# A nanobody against archaeal elongation factor 1-beta

Target, elongation factor 1-beta from Archaea: MAEVIVTFKIMPSSVDDDLTAIEKQAVEQLAKHGRVEGVEQQPLAFGLKSLILYAVFDEQIGNKVDDFADELKSIDGVETCEVEDVRRAIDLD

Starting nanobody, numbered sequentially along the chain: QVQLVESGGGLVQVGGSLRLSCVVSGSLFSMAILGWYRQAPGKRREMVADIKKSGSTKYAGSVKGRFTISRDNAKKTSYLQMNNVKPEDTGVYYCRLLFVRDYWGQGTQVTVSS

Every structure and every effect on binding described here comes from computation, not from experiment.

## The three CDR loops

The first variant changes binder Leu28 to Ile, Lys53 to Arg and Phe99 to Tyr. We'd expect its binding to be weaker than the starting design's. Neither molecule can be placed reliably on the target, so contacts offer no explanation. The starting design remains the incumbent, the best so far and the base for the next variant.

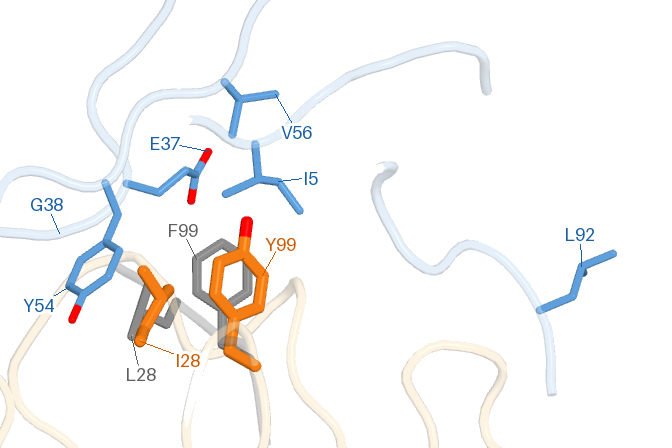
Phe99 to Tyr and Leu28 to Ile, with old side chains gray, new ones orange, and target residues, including Ile5, Glu37 and Tyr54, blue. Dashes in these pictures mark polar contacts in a single prediction; the text counts only contacts that most of the models share.

For Val100 to Leu with Tyr103 to Leu, both in the binder's CDR3, the model expects binding to fall. The variant has no settled position on the target either, so the cause is unclear. Both mutations are dropped.

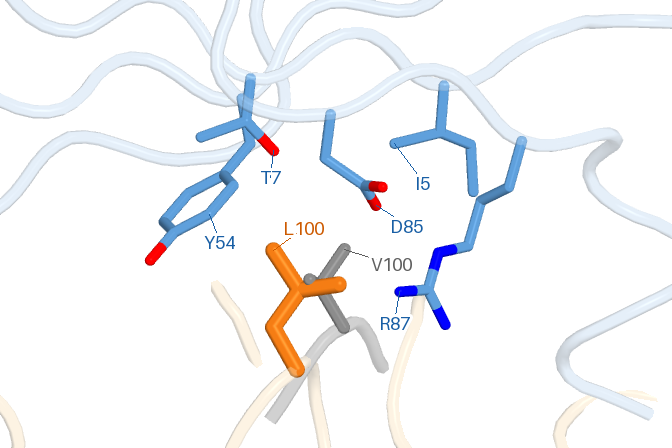
Val100 to Leu, with target Tyr54, Asp85 and Arg87.

I'd call binder Met31 to Tyr with Lys53 to Arg a predicted winner for binding the target. A defined complex now appears. In CDR1, Tyr31 lies against target Ile5, Val56 and Leu92 and hydrogen-bonds to target Glu3 and Arg35. Tyrosine suits such a site, offering a ring to the hydrophobic patch and a hydroxyl to its charged neighbours. Arg53, in CDR2, only grazes target Glu3, Ala89, Leu92 and Asp93. The contacts point toward Tyr31, but the mutations are not tested apart, and both enter the new incumbent.

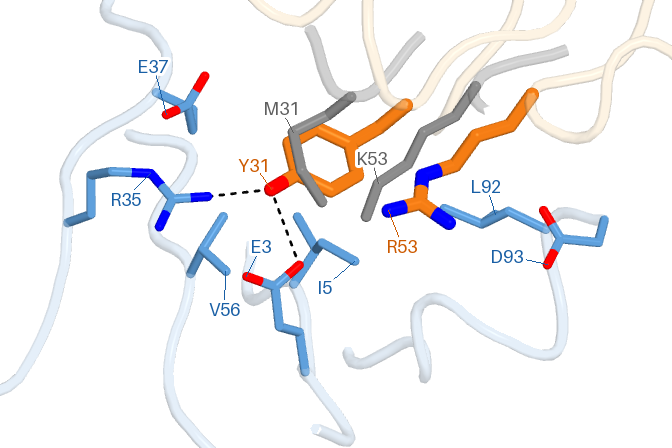
Met31 to Tyr and Lys53 to Arg, with target Glu3, Ile5, Arg35 and Leu92.

The next variant returns binder Tyr31 to Met and Arg53 to Lys, and changes Leu98 to Ala. Its predicted binding trails the incumbent's, and the defined complex disappears. Leu98 has no lasting target contact, so undoing the previous pair is the simplest explanation, although alanine could also unsettle CDR3. The incumbent stays.

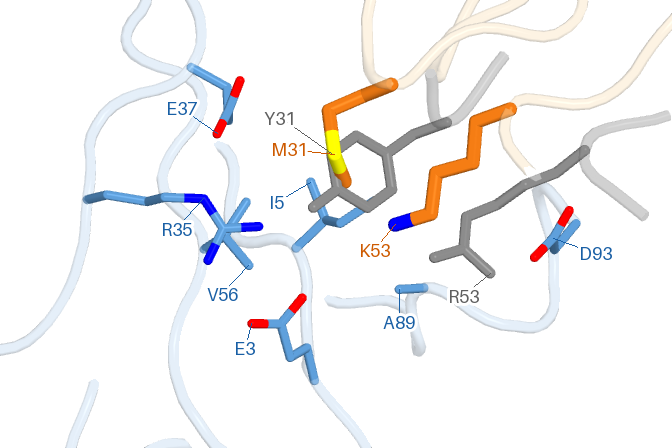
Tyr31 to Met and Arg53 to Lys, with target Glu3, Arg35, Val56 and Asp93.

## CDR2, CDR3 and their CDR1 neighbours

Computed affinity following binder Ser54 to Ile and Val100 to Leu turns out far lower. In the incumbent, Ser54 rests against target Asp93, and Val100 against target Tyr54 and Asp85. The variant has no dependable placement and is dropped. Larger hydrocarbon side chains may fit poorly beside these acidic residues.

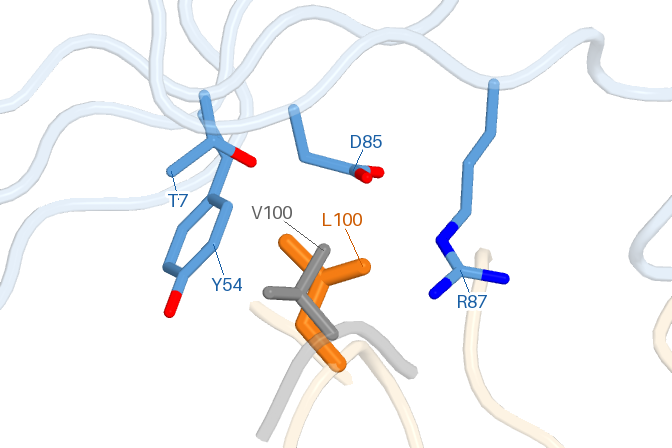
Val100 to Leu, with target Thr7, Tyr54 and Asp85.

Binder Ser54 to Asn with Phe99 to Tyr is evaluated next, and the predicted effect on binding is favorable. Asn54 stays against target Asp93 and keeps that contact polar. Tyr99 covers the same target residues as Phe99 (Ile5, Tyr54, Arg87 and Leu92), though a backbone hydrogen bond to Arg87 is lost. Binder Arg53 also settles onto target Leu92. That closer fit may help, but the contacts single out neither mutation. Both are carried forward.

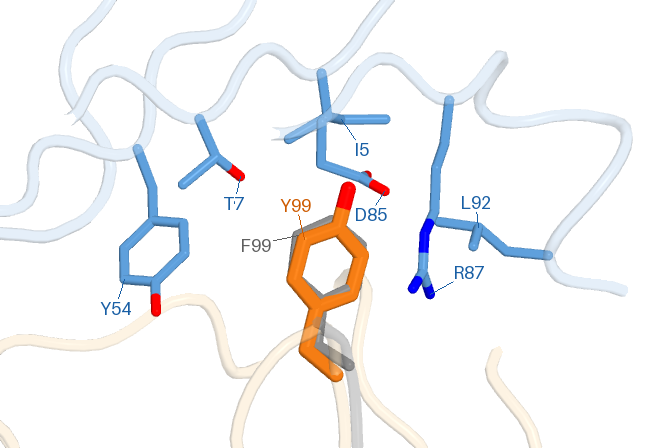
Phe99 to Tyr, with target Ile5, Tyr54, Arg87 and Leu92.

For the variant with binder Leu28 to Ile, Tyr99 to Phe and Arg101 to Tyr, we'd expect binding on par with the incumbent's. Ile28 keeps target Tyr54 and adds Glu37, while Phe99 regains the backbone hydrogen bond to target Arg87. Tyr101 still touches target Gln42 and Ile52 but gives up arginine's hydrogen bond to Gln42 and salt bridge with Glu84. It also removes a positive charge near target Lys9. Gains and losses may cancel, and the incumbent stays.

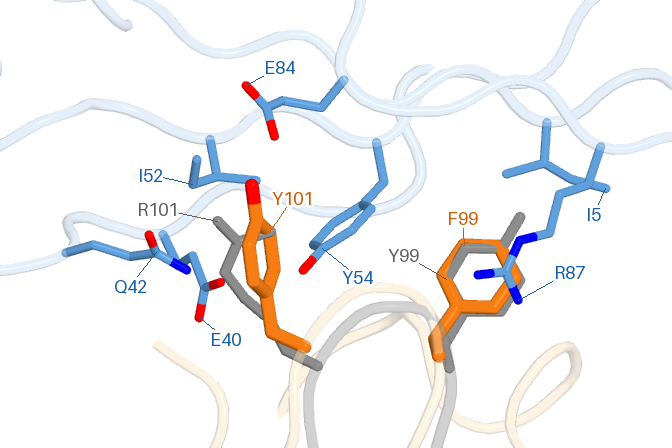
Tyr99 to Phe and Arg101 to Tyr, with target Gln42, Ile52, Glu84 and Arg87.

For binder Ser30 to Arg with Leu98 to Lys, the model expects binding to hold. Neither original residue engages the target steadily, nor does Lys98. Arg30 comes near the like charge of target Arg35, while binder Arg53 gains contact with target Ala89. These positions seem peripheral enough to tolerate long, basic side chains, but neither mutation is kept.

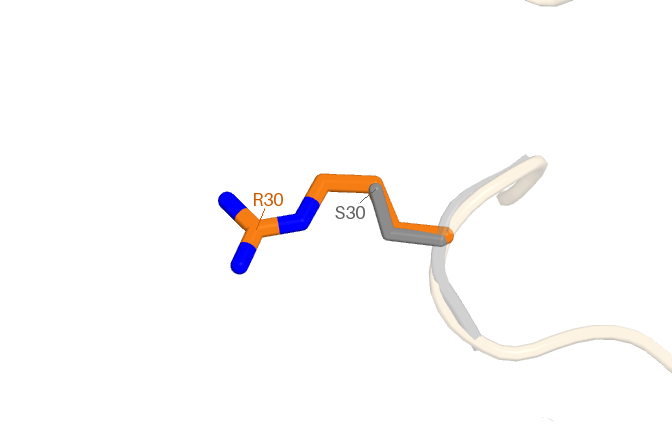
Ser30 to Arg, with no target residue near enough to draw.

I'd call binder Lys52 to Arg with Arg53 to Pro a heavy loser for predicted binding. Lys52 has no stable target partner, but the incumbent's Arg53 lies on target Leu92 and forms a salt bridge with Asp93. Proline removes that charge and restricts the backbone, which may be why the variant cannot be placed reliably. It is discarded.

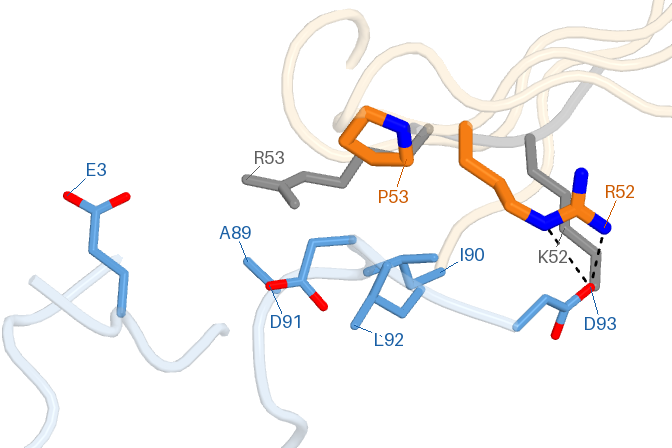
Arg53 to Pro and Lys52 to Arg, with target Ala89, Leu92 and Asp93.

With binder Tyr31 changed to Ile and Arg101 to Val, modelled binding falls far behind the incumbent's, and no clear complex forms. Short, branched hydrocarbons cannot reproduce Tyr31's hydrogen bonds to target Glu3 and Arg35, or Arg101's polar links to target Gln42 and Glu84. Either loss could matter, and both mutations are dropped.

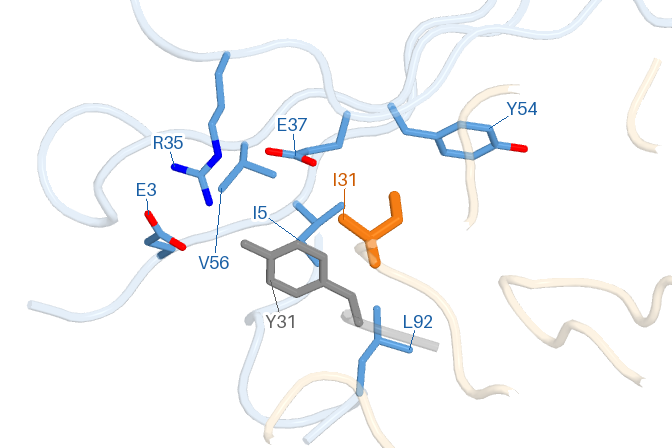
Tyr31 to Ile, with target Glu3, Ile5, Arg35 and Val56.

## The loops facing the target's strands

Predicted affinity following binder Leu28 to Ile, Lys58 to Glu and Asp102 to Glu turns out far higher. Ile28 again adds target Glu37 to leucine's contact with Tyr54, while binder positions 58 and 102 make no steady contact before or after. Elsewhere, binder Val2 and Ser27 move against target Glu40, with Ser27 hydrogen-bonding to it. Hydrogen bonds are lost between the backbones of binder Gln1 and target Val39, and between binder Tyr103 and target Tyr54.

The interface seems to reseat around target Glu40, though this only partly explains so large a gain. Ile28 has already appeared in a losing and a neutral variant, so it cannot take the credit alone. All three mutations enter the incumbent.

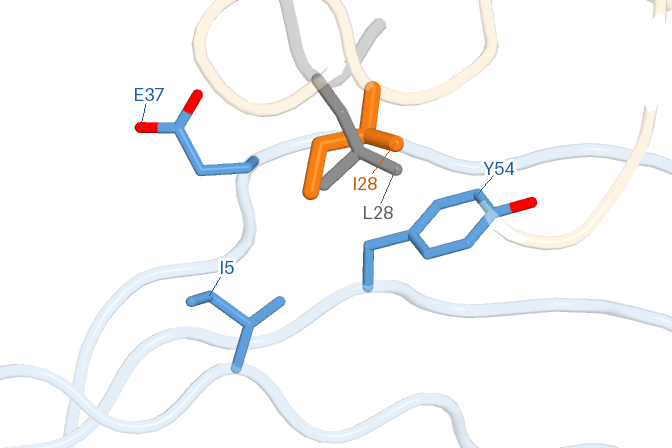
Leu28 to Ile, with target Ile5, Glu37 and Tyr54.

Binder Tyr99 to Ser with Val100 to Arg is evaluated for binding, and the model's call is strongly unfavorable. The variant loses its defined position and is dropped. Serine removes the ring covering target Ile5, Tyr54, Arg87 and Leu92. Arginine might pair with valine's partner, target Asp85, but it also brings bulk and positive charge toward target Arg87.

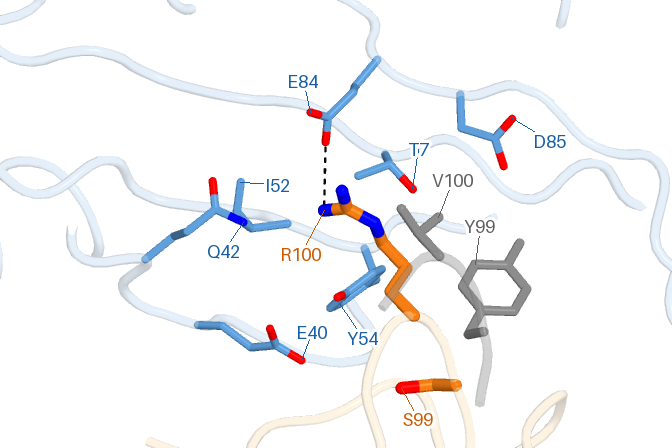
Val100 to Arg and Tyr99 to Ser, with target Tyr54, Glu84 and Asp85.

For the variant with binder Ser27 to Lys and Tyr99 to Arg, we'd expect much weaker binding than the incumbent's. Ser27 pairs its backbone with that of target Val39 and hydrogen-bonds to Glu40. Lysine complements that glutamate's charge but may be too long, while Arg99 would put a charge on a largely hydrophobic patch beside target Arg87. No reliable complex emerges, and the incumbent stays.

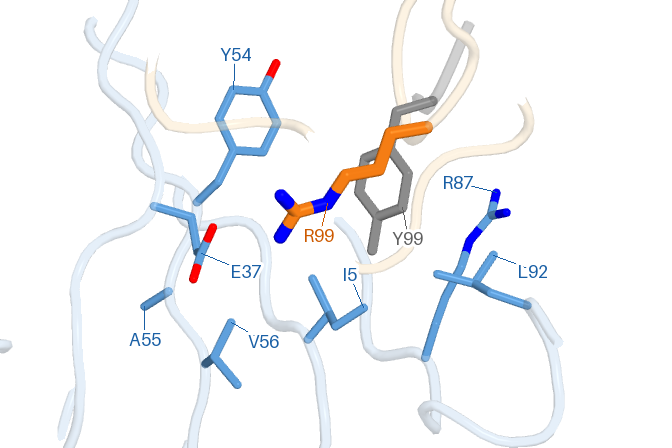
Tyr99 to Arg, with target Ile5, Tyr54, Arg87 and Leu92.

For binder Gly26 to Leu with Arg101 to Tyr, the model expects binding to fall. Gly26 only brushes target Val39, whereas Leu26 rests on target Glu40, and binder Gln1 reaches target Pro43. Tyr101 keeps target Gln42 and Ile52 but trades the Glu84 salt bridge for a hydrogen bond. Meanwhile binder Ser27 loses its packing against target Glu40, and binder Tyr31 hydrogen-bonds to target Glu37 instead of Glu3 and Arg35. Since Tyr101 also occurs in a neutral variant, a disturbed CDR1 is a plausible cause. Neither mutation is kept.

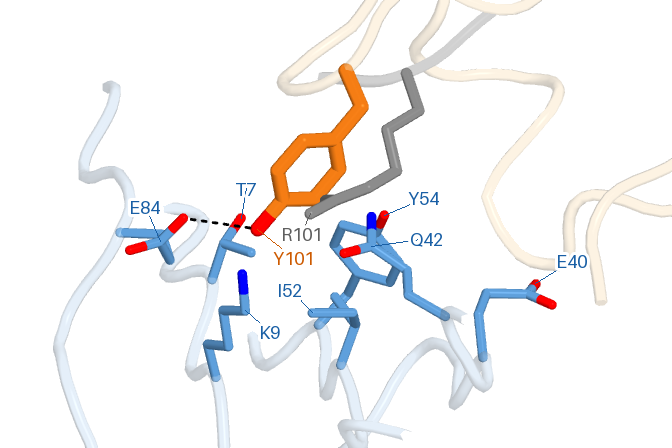
Arg101 to Tyr, with target Lys9, Gln42, Ile52 and Glu84.

I'd call binder Ser27 to His with Ser30 to Glu a predicted loser by a wide margin. Histidine may crowd Ser27's close fit against target Val39 and Glu40. Ser30 just skims target Glu37, which could repel a glutamate placed there. The variant has no settled structure on the target to distinguish these explanations, and it is dropped.

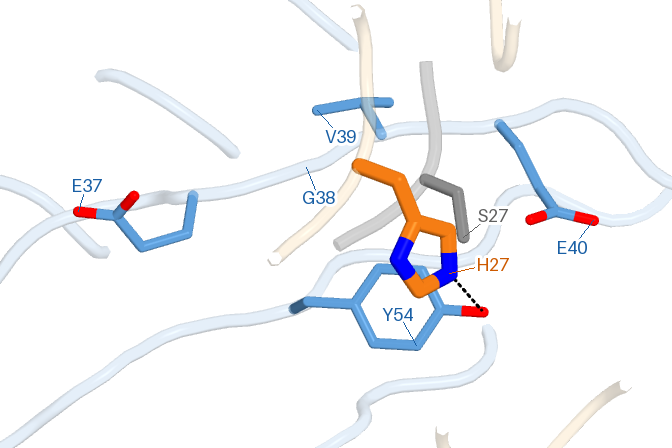
Ser27 to His, with target Glu37, Val39 and Glu40.

With binder Val100 changed to Glu and Tyr103 to Asn, computed binding trails the incumbent's badly. Glu100 would set an acid beside valine's partner, target Asp85. Asparagine is probably too short to keep Tyr103's hydrogen bonds to target Glu40 and Gln42. The complex becomes ill defined, and the incumbent stays.

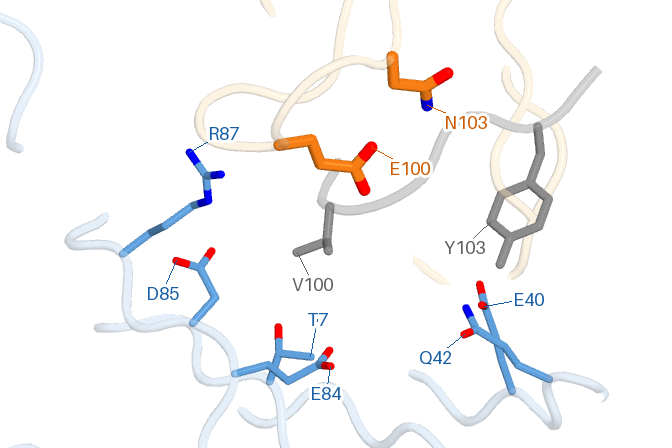
Val100 to Glu and Tyr103 to Asn, with target Glu40, Gln42 and Asp85.

Modelled affinity following binder Ser27 to Gln and Tyr99 to Phe turns out far lower, with no trustworthy placement. Phe99 preserves tyrosine's packing in earlier complexes, so suspicion falls on Gln27, which may be too large for serine's site at target Val39 and Glu40. Both mutations are dropped.

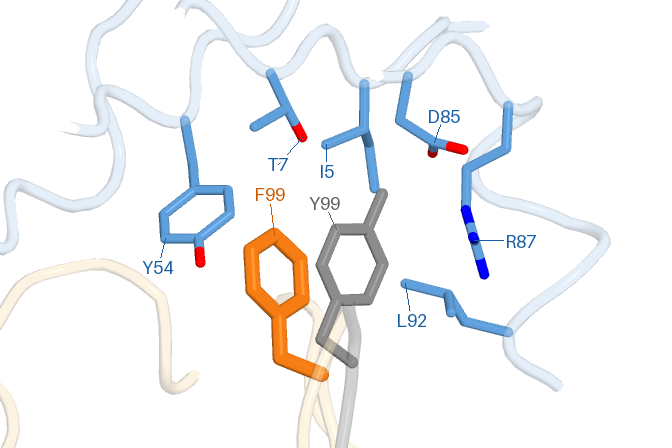
Tyr99 to Phe, with target Ile5, Tyr54, Arg87 and Leu92.

## The whole interface

The best design carries Leu28 to Ile, Met31 to Tyr, Lys53 to Arg, Ser54 to Asn, Lys58 to Glu, Phe99 to Tyr and Asp102 to Glu. It is predicted to bind far better than the start, through a confidently modelled interface.

Final sequence: QVQLVESGGGLVQVGGSLRLSCVVSGSIFSYAILGWYRQAPGKRREMVADIKRNGSTEYAGSVKGRFTISRDNAKKTSYLQMNNVKPEDTGVYYCRLLYVREYWGQGTQVTVSS

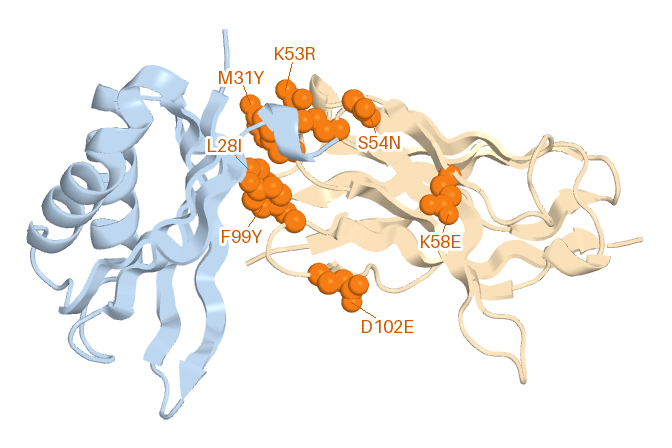
The final complex, with the target pale blue, the binder pale orange and side chains that differ from the start as orange spheres.

The predictions favor aromatic rings at binder positions 31 and 99, over the target's hydrophobic patch around Ile5 and Leu92. Tyrosine at 31 also reaches target Glu3 and Arg35, while either tyrosine or phenylalanine fits at 99. Along the target's Glu37 to Gln42 strand, they favor a small, hydrogen-bonding Ser27, an aliphatic Ile28 and the long reach of Tyr103 from the binder. Near target Leu92 and Asp93, they favor binder Arg53 and a small polar residue at 54. In CDR3, compact Val100 sits against target Asp85, and Arg101 pairs with target Glu84, although tyrosine at 101 can be tolerated.

Variants fare worse in the model when they enlarge binder positions 26, 27 or 100, remove the rings at 31, 99 or 103, or put proline at 53 or isoleucine at 54. Because every variant combines mutations, these preferences for single positions remain inferences.